The target is Immunoglobulin, from Eubacteriales, and the sequence shown may be a single domain of it.

Target sequence: MRLEPSERETIILFSDADDTASVYTFDKKLKARLKELHRRQPDKIYPDSKGRSGSACFIVPKNCISIREPYSEERRRAASERAKQAGYKPPVRGTTPKSE

Starting binder sequence: MSFEEVAEELRRGMRDLERAAREGEDPEDVNDELTDLFMTHLGAMRRMIMRMRDKEVARRAWEEMLELYREYKRQKRILRRLIAEERARRQ

Computed backbone of the complex, before any changes:
Amino acid sequence: MRLEPSERETIILFSDADDTASVYTFDKKLKARLKELHRRQPDKIYPDSKGRSGSACFIVPKNCISIREPYSEERRRAASERAKQAGYKPPVRGTTPKSE
Amino acid sequence: MSFEEVAEELRRGMRDLERAAREGEDPEDVNDELTDLFMTHLGAMRRMIMRMRDKEVARRAWEEMLELYREYKRQKRILRRLIAEERARRQ
């Protein structure tokens, strides 16, 4: 495969008139998740195409689409400050492996 | 390739795939081709728009991209119906 990383897009498309979204992606983690969800609930999450050259496209209910709040240094510092006032020391090492 | 060349390639490809579906090609195969064609070109066009220095040129390019997207949605709706009909016949 000769696609550059910048050409391996993830695209989520829906409108206000749709009950579902199309999720097109090359991302390995997202593809694995979509395939697992399809296995569990094939009537709700299912392929919108067979996929080609490493891509996949799934139909997903719109209510499954959400954006999590970014973890911020300000939130980390605020949490650390509250722990200090309560007499706690924040844990070091062994926290979540995904920091960003 | 220029933005207009990518957009015209997409427009032609979608037109050709619509004709293929009307002429009886397997709608699942047409749908696979349409999905990859559109999404690949959408990505390329977006990357080109992000590099445009002239805001008015970028805005017009974005409007053309949205027009192509509406056409894609129309064709996908038809193909999904044809696929559903074909699957029912195989039952």

All structures and effects on binding described here are computed predictions, not measurements.

The first mutant changes M to Q at position 39 and G to N at position 43, both in the binder's second helix, and the predicted result is a setback. Neither it nor the starting design settles reliably on the target, so contacts cannot explain the difference. The starting design remains the baseline, the best design so far.

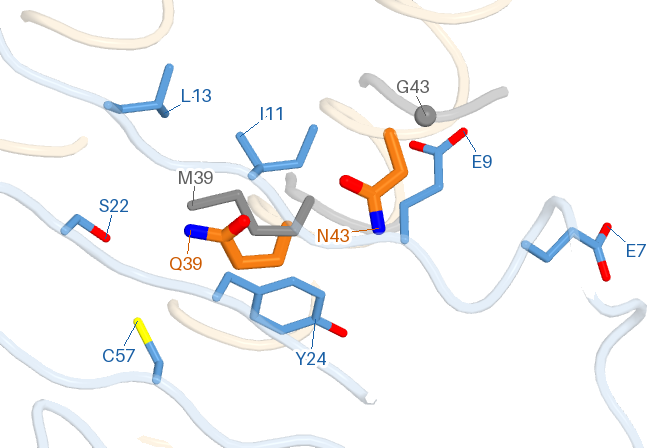
M to Q at 39 and G to N at 43 near target E9, I11 and Y24, with old side chains in gray, new ones in orange and target residues in blue. Here and below, any dashes link polar atoms that lie close in one sampled model; the discussion ignores those that don't recur across predictions.

Given E to Y at position 28 and M to K at position 39, the binder is expected to bind less well. Both mutations alter the charge of helix 2, but again there is no dependable model of the complex to interpret.

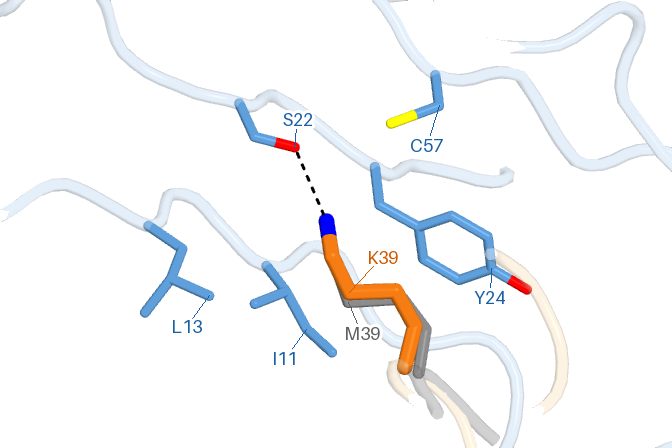
M to K at 39, with target I11, L13 and Y24.

Relative to the baseline, G to H at position 43 and R to N at position 47 make a poorer predicted binder. Helix 2 gains a ring and loses a positive charge, and its placement on the target stays uncertain.

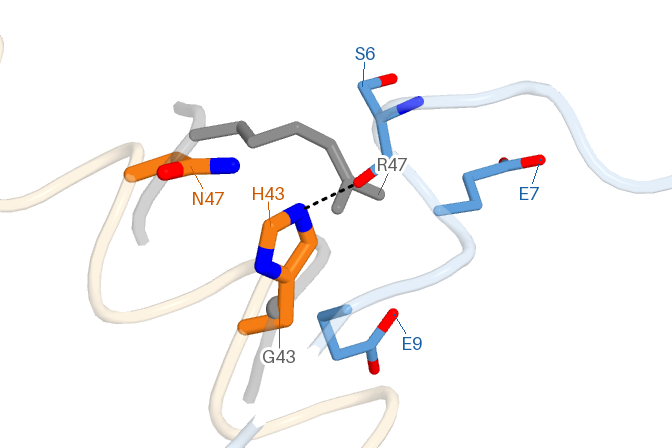
G to H at 43 and R to N at 47, with target S6, E7 and E9.

Changing M to H at position 39 and R to E at position 80 seems to do little to predicted binding. Despite the charge reversal in helix 3, no clear binding mode emerges, and the baseline stands.

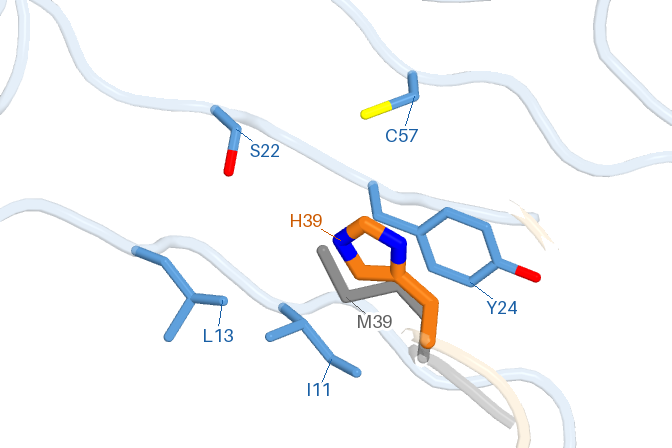
M to H at 39, with target I11, L13 and Y24.

With T to V at position 35 and Y to W at position 69, predicted affinity is about unchanged. A defined interface does appear: binder V35 in helix 2 rests against target S49 and C57, while W69 in helix 3 lies on target L13 and F14. These contacts bring no clear advantage, and the mutant is set aside.

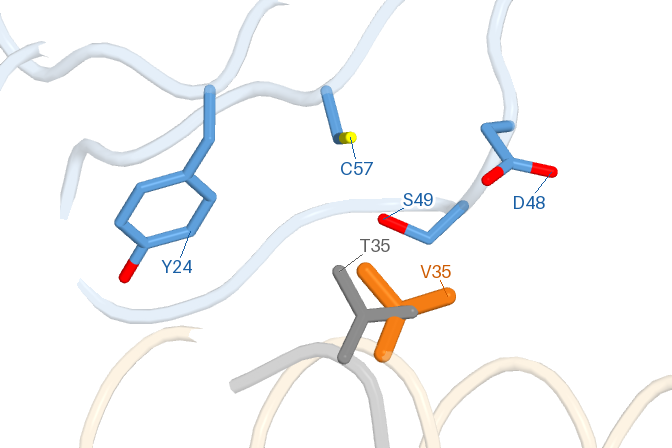
T to V at 35, with target D48, S49 and C57.

For Y to W at position 69 together with R to Y at position 80, the prediction is an improvement. Where the baseline has no settled contacts, W69 covers target L13, F14 and S15, and Y80 leans against target D48 and hydrogen-bonds to it. The broad indole plausibly suits that largely nonpolar patch. Since the previous mutant also has W69, the gain may depend on adding Y80, keeping T35, or both. This mutant becomes the baseline.

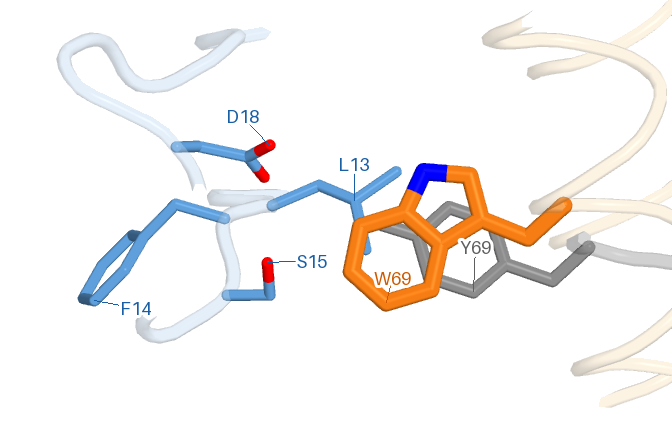
Y to W at 69, with target L13, F14 and S15.

If the binder receives K to L at position 73 and Y to L at position 80, it is predicted to bind far worse. In the baseline, K73 forms a salt bridge with target D18 and Y80 hydrogen-bonds to target D48. Leucine can do neither, which may be why the complex loses its defined arrangement.

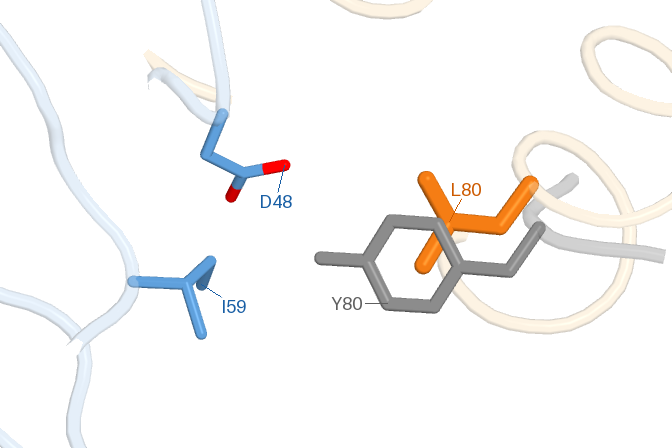
Y to L at 80, with target D48 and I59.

Against the baseline, G to N at position 43 and R to Y at position 46 give a much weaker predicted binder. Binder G43 only grazes target E9 and I11, while R46 pairs with the charge of E9. The mutant has no reliable placement. The lost charge pair or crowding at 43 could be responsible.

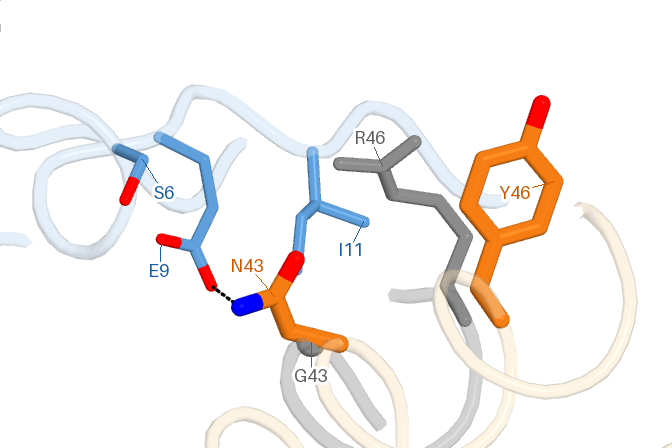
G to N at 43 and R to Y at 46, with target S6, E9 and I11.

The change of D to E at position 32 and M to H at position 39 appears to hurt predicted binding. Binder D32 has a salt bridge with target R52 and a hydrogen bond to the K50 backbone; the longer E32 gives up both and bonds to the G51 backbone. H39 keeps methionine's contact with target Y24 and adds I11. However, binder D29 loses its salt bridge with K50, and N31 and T35 lose hydrogen bonds to D48, suggesting a disturbed fit along this target loop.

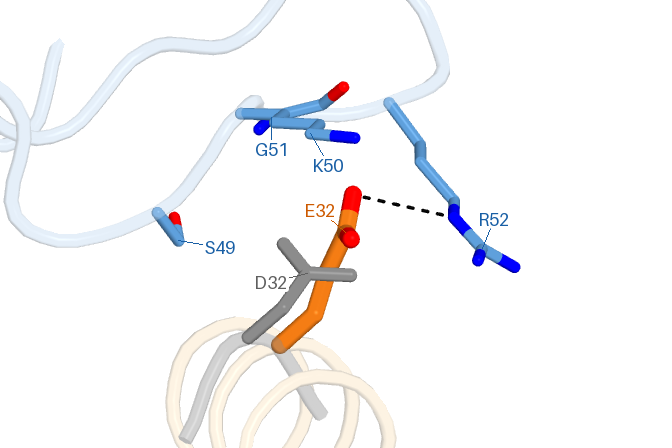
D to E at 32, with target S49, K50, G51 and R52.

Mutating D to E at position 36 and V to E at position 57 points to a large gain in predicted affinity. Binder D36 forms a salt bridge with target R52. E36 gives that up, but hydrogen-bonds to target S49 and S55 and nestles against S49, G51 and R52. The extra methylene probably brings the carboxylate within reach of the serines. Position 57, in helix 3, makes no lasting target contact in either form, though an indirect contribution is possible. Both mutations enter the baseline.

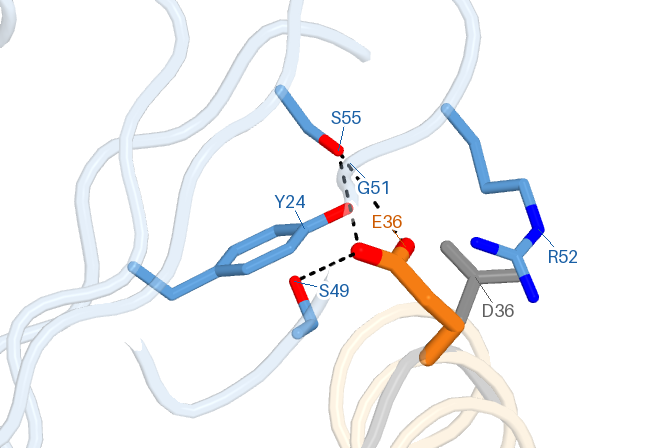
D to E at 36, with target S49, G51, R52 and S55.

For W to A at position 69 and K to M at position 73, the modelled outcome is a setback. Alanine leaves the target's L13, F14 and S15 patch, and M73 takes it over at the cost of lysine's salt bridge with D18. Binder F38, M39 and Y72 gain nonpolar contacts, while E36 loses its bond to target S55. The replacement contacts apparently fall short of the originals.

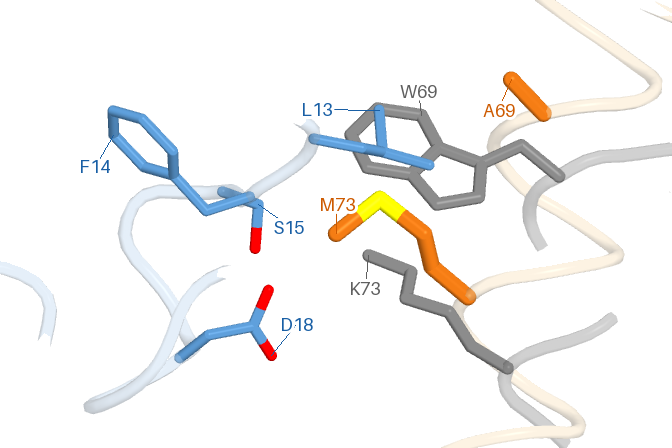
W to A at 69 and K to M at 73, with target L13, F14, S15 and D18.

A binder with D to A at position 29 and F to Y at position 38 is expected to bind more weakly. Alanine cannot keep the salt bridge from D29 to target K50. Y38, like the phenylalanine, only brushes target L13, but binder W69 loses contact with F14 and S15. Either loss could matter.

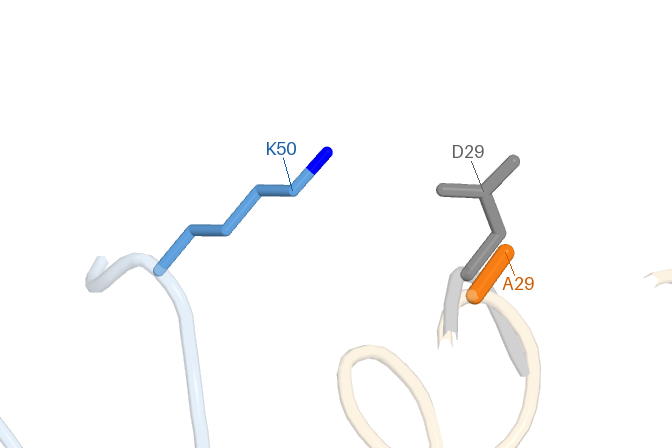
D to A at 29, with target K50.

Compared with the baseline, E to D at position 36 and F to Y at position 38 make a far poorer predicted binder. The shorter D36 touches only target R52 and loses both serine hydrogen bonds. Y38 still skims target L13, and W69 again slips off F14 and S15, hinting that the added hydroxyl unsettles the tryptophan.

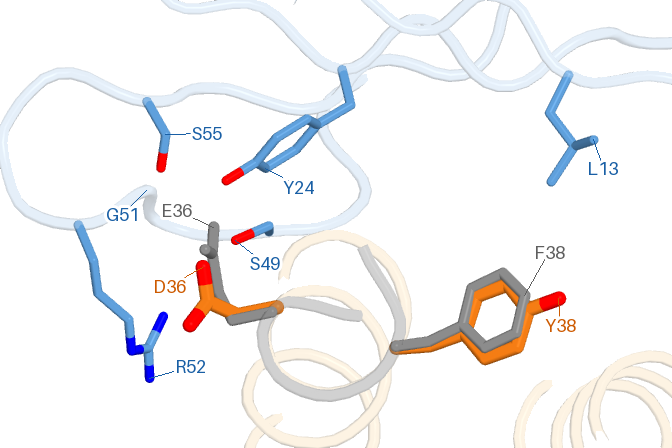
E to D at 36 and F to Y at 38, with target L13, S49, R52 and S55.

Changing T to N at position 35 and Y to R at position 80 seems to do great harm to predicted binding. Both original residues hydrogen-bond to target D48, T35 through the target's backbone, and T35 also fits against S49 and C57. With both replaced, no dependable complex forms, which suggests that this region anchors the binder.

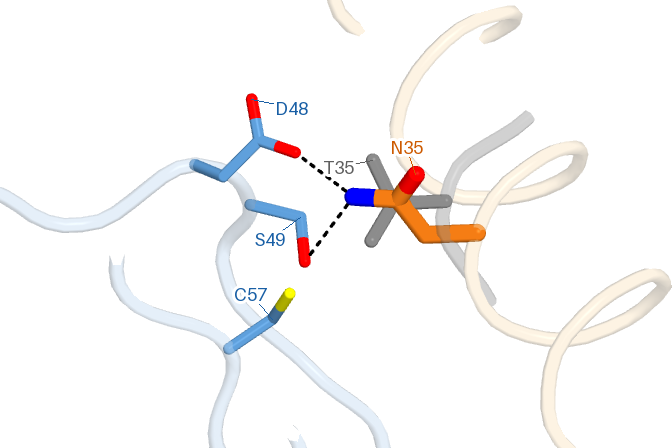
T to N at 35, with target D48, S49 and C57.

With E to D at position 36 and K to H at position 73, a large loss of affinity is predicted. D36 regains the salt bridge with target R52 but misses S49 and S55, and H73 reduces the salt bridge with target D18 to a hydrogen bond. Binder M39 gains contact with I11, while N31, T35 and W69 each lose an interaction. Both mutants that restore D36 fare badly, supporting the value of glutamate's reach.

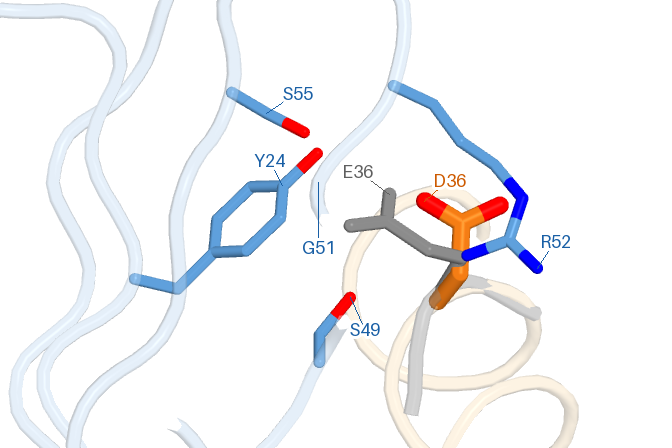
E to D at 36, with target S49, R52 and S55.

For D to S at position 32 and E to A at position 86, the prediction is an improvement. S32 drops the salt bridge with target R52, keeps the K50 contact and backbone hydrogen bond, and adds contact with S49. Binder N31 loses a bond to the D48 backbone, but T35 gains one to D48, E36 gains one to Y24, and M39 reaches I11. A smaller residue at 32 may let helix 2 seat more closely. Position 86 stays clear of the target, and its share is unknown. This mutant is the new baseline.

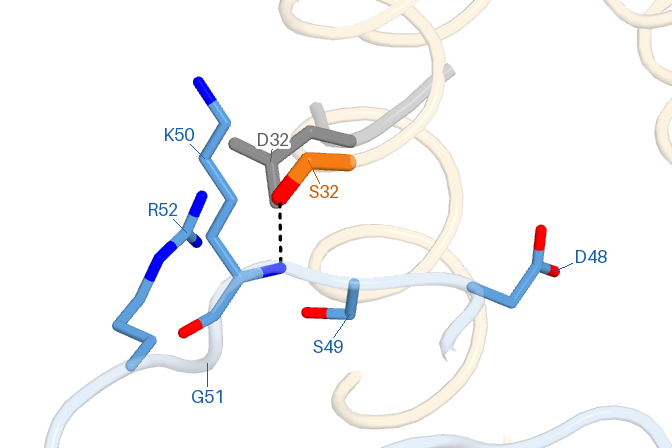
D to S at 32, with target S49, K50 and R52.

Given K to R at position 76 and Y to R at position 80, the binder is expected to bind far less well. Binder K76 has a salt bridge with target D48, whereas R76 hydrogen-bonds to target S22. R80 takes over the salt bridge, but the tyrosine's contacts are gone and T35 no longer rests against D48. Charge pairing alone seems insufficient here.

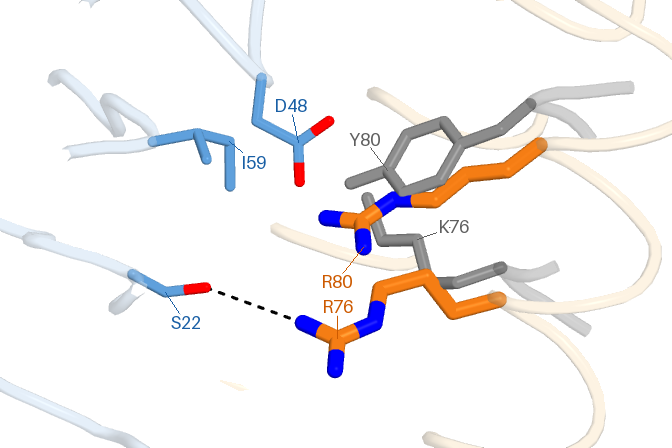
K to R at 76 and Y to R at 80, with target S22, D48 and I59.

Relative to the baseline, E to T at position 36 and G to K at position 43 give a much poorer predicted binder. The short T36 scarcely reaches target S49 and R52, forfeiting glutamate's hydrogen bonds to Y24, S49 and S55. K43 lies against target E9 and bonds to the E7 backbone, and binder R47 bonds to the S6 backbone. These gains apparently cannot compensate, and M39 and Y80 also lose close contact with I11 and D48, respectively.

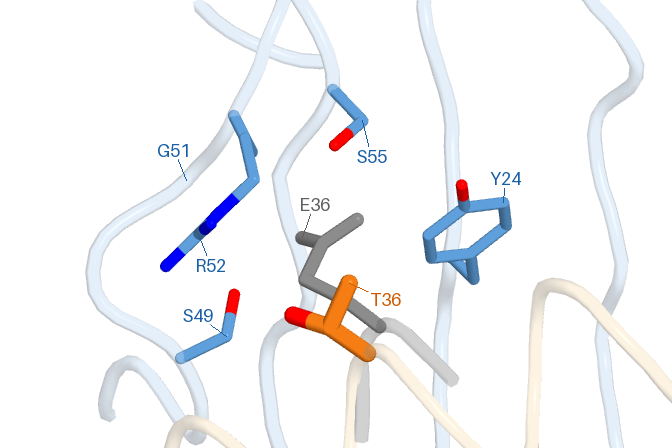
E to T at 36, with target Y24, S49, R52 and S55.

The best design is therefore the baseline carrying S32, E36, E57, W69, Y80 and A86. It has a confidently modelled interface and is predicted to bind far better than the starting design.

Final binder sequence: MSFEEVAEELRRGMRDLERAAREGEDPEDVNSELTELFMTHLGAMRRMIMRMRDKEEARRAWEEMLELWREYKRQKRILYRLIAEARARRQ

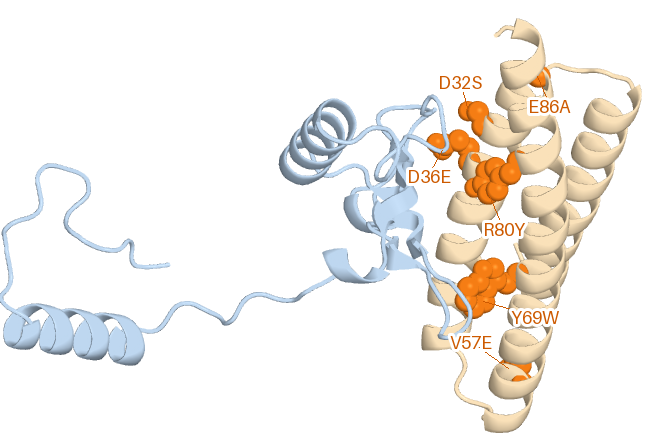
The final complex, with the target in pale blue, the binder in pale orange and side chains that differ from the start as orange spheres.

The predictions favor a binder that grips the target loop from D48 to S55. Glutamate at binder position 36 reaches target Y24, S49 and S55, a small serine at 32 fits against S49 and K50, and an acid at 29 pairs with K50. Target D48 is best surrounded by N31, T35, K76 and the aromatic hydroxyl of Y80. Nonpolar side chains cover the neighboring strands, with W69 over L13, F14 and S15, M39 against I11 and Y24, and L42 against I11. Arginines at 46 and 47 complement target E9.

The predictions disfavor shorter residues at 36, glutamate at 32, tyrosine at 38, replacements for G43 or K73, and removal of the rings at 69 and 80. Because every mutant pairs two mutations, these preferences for single positions remain inferences.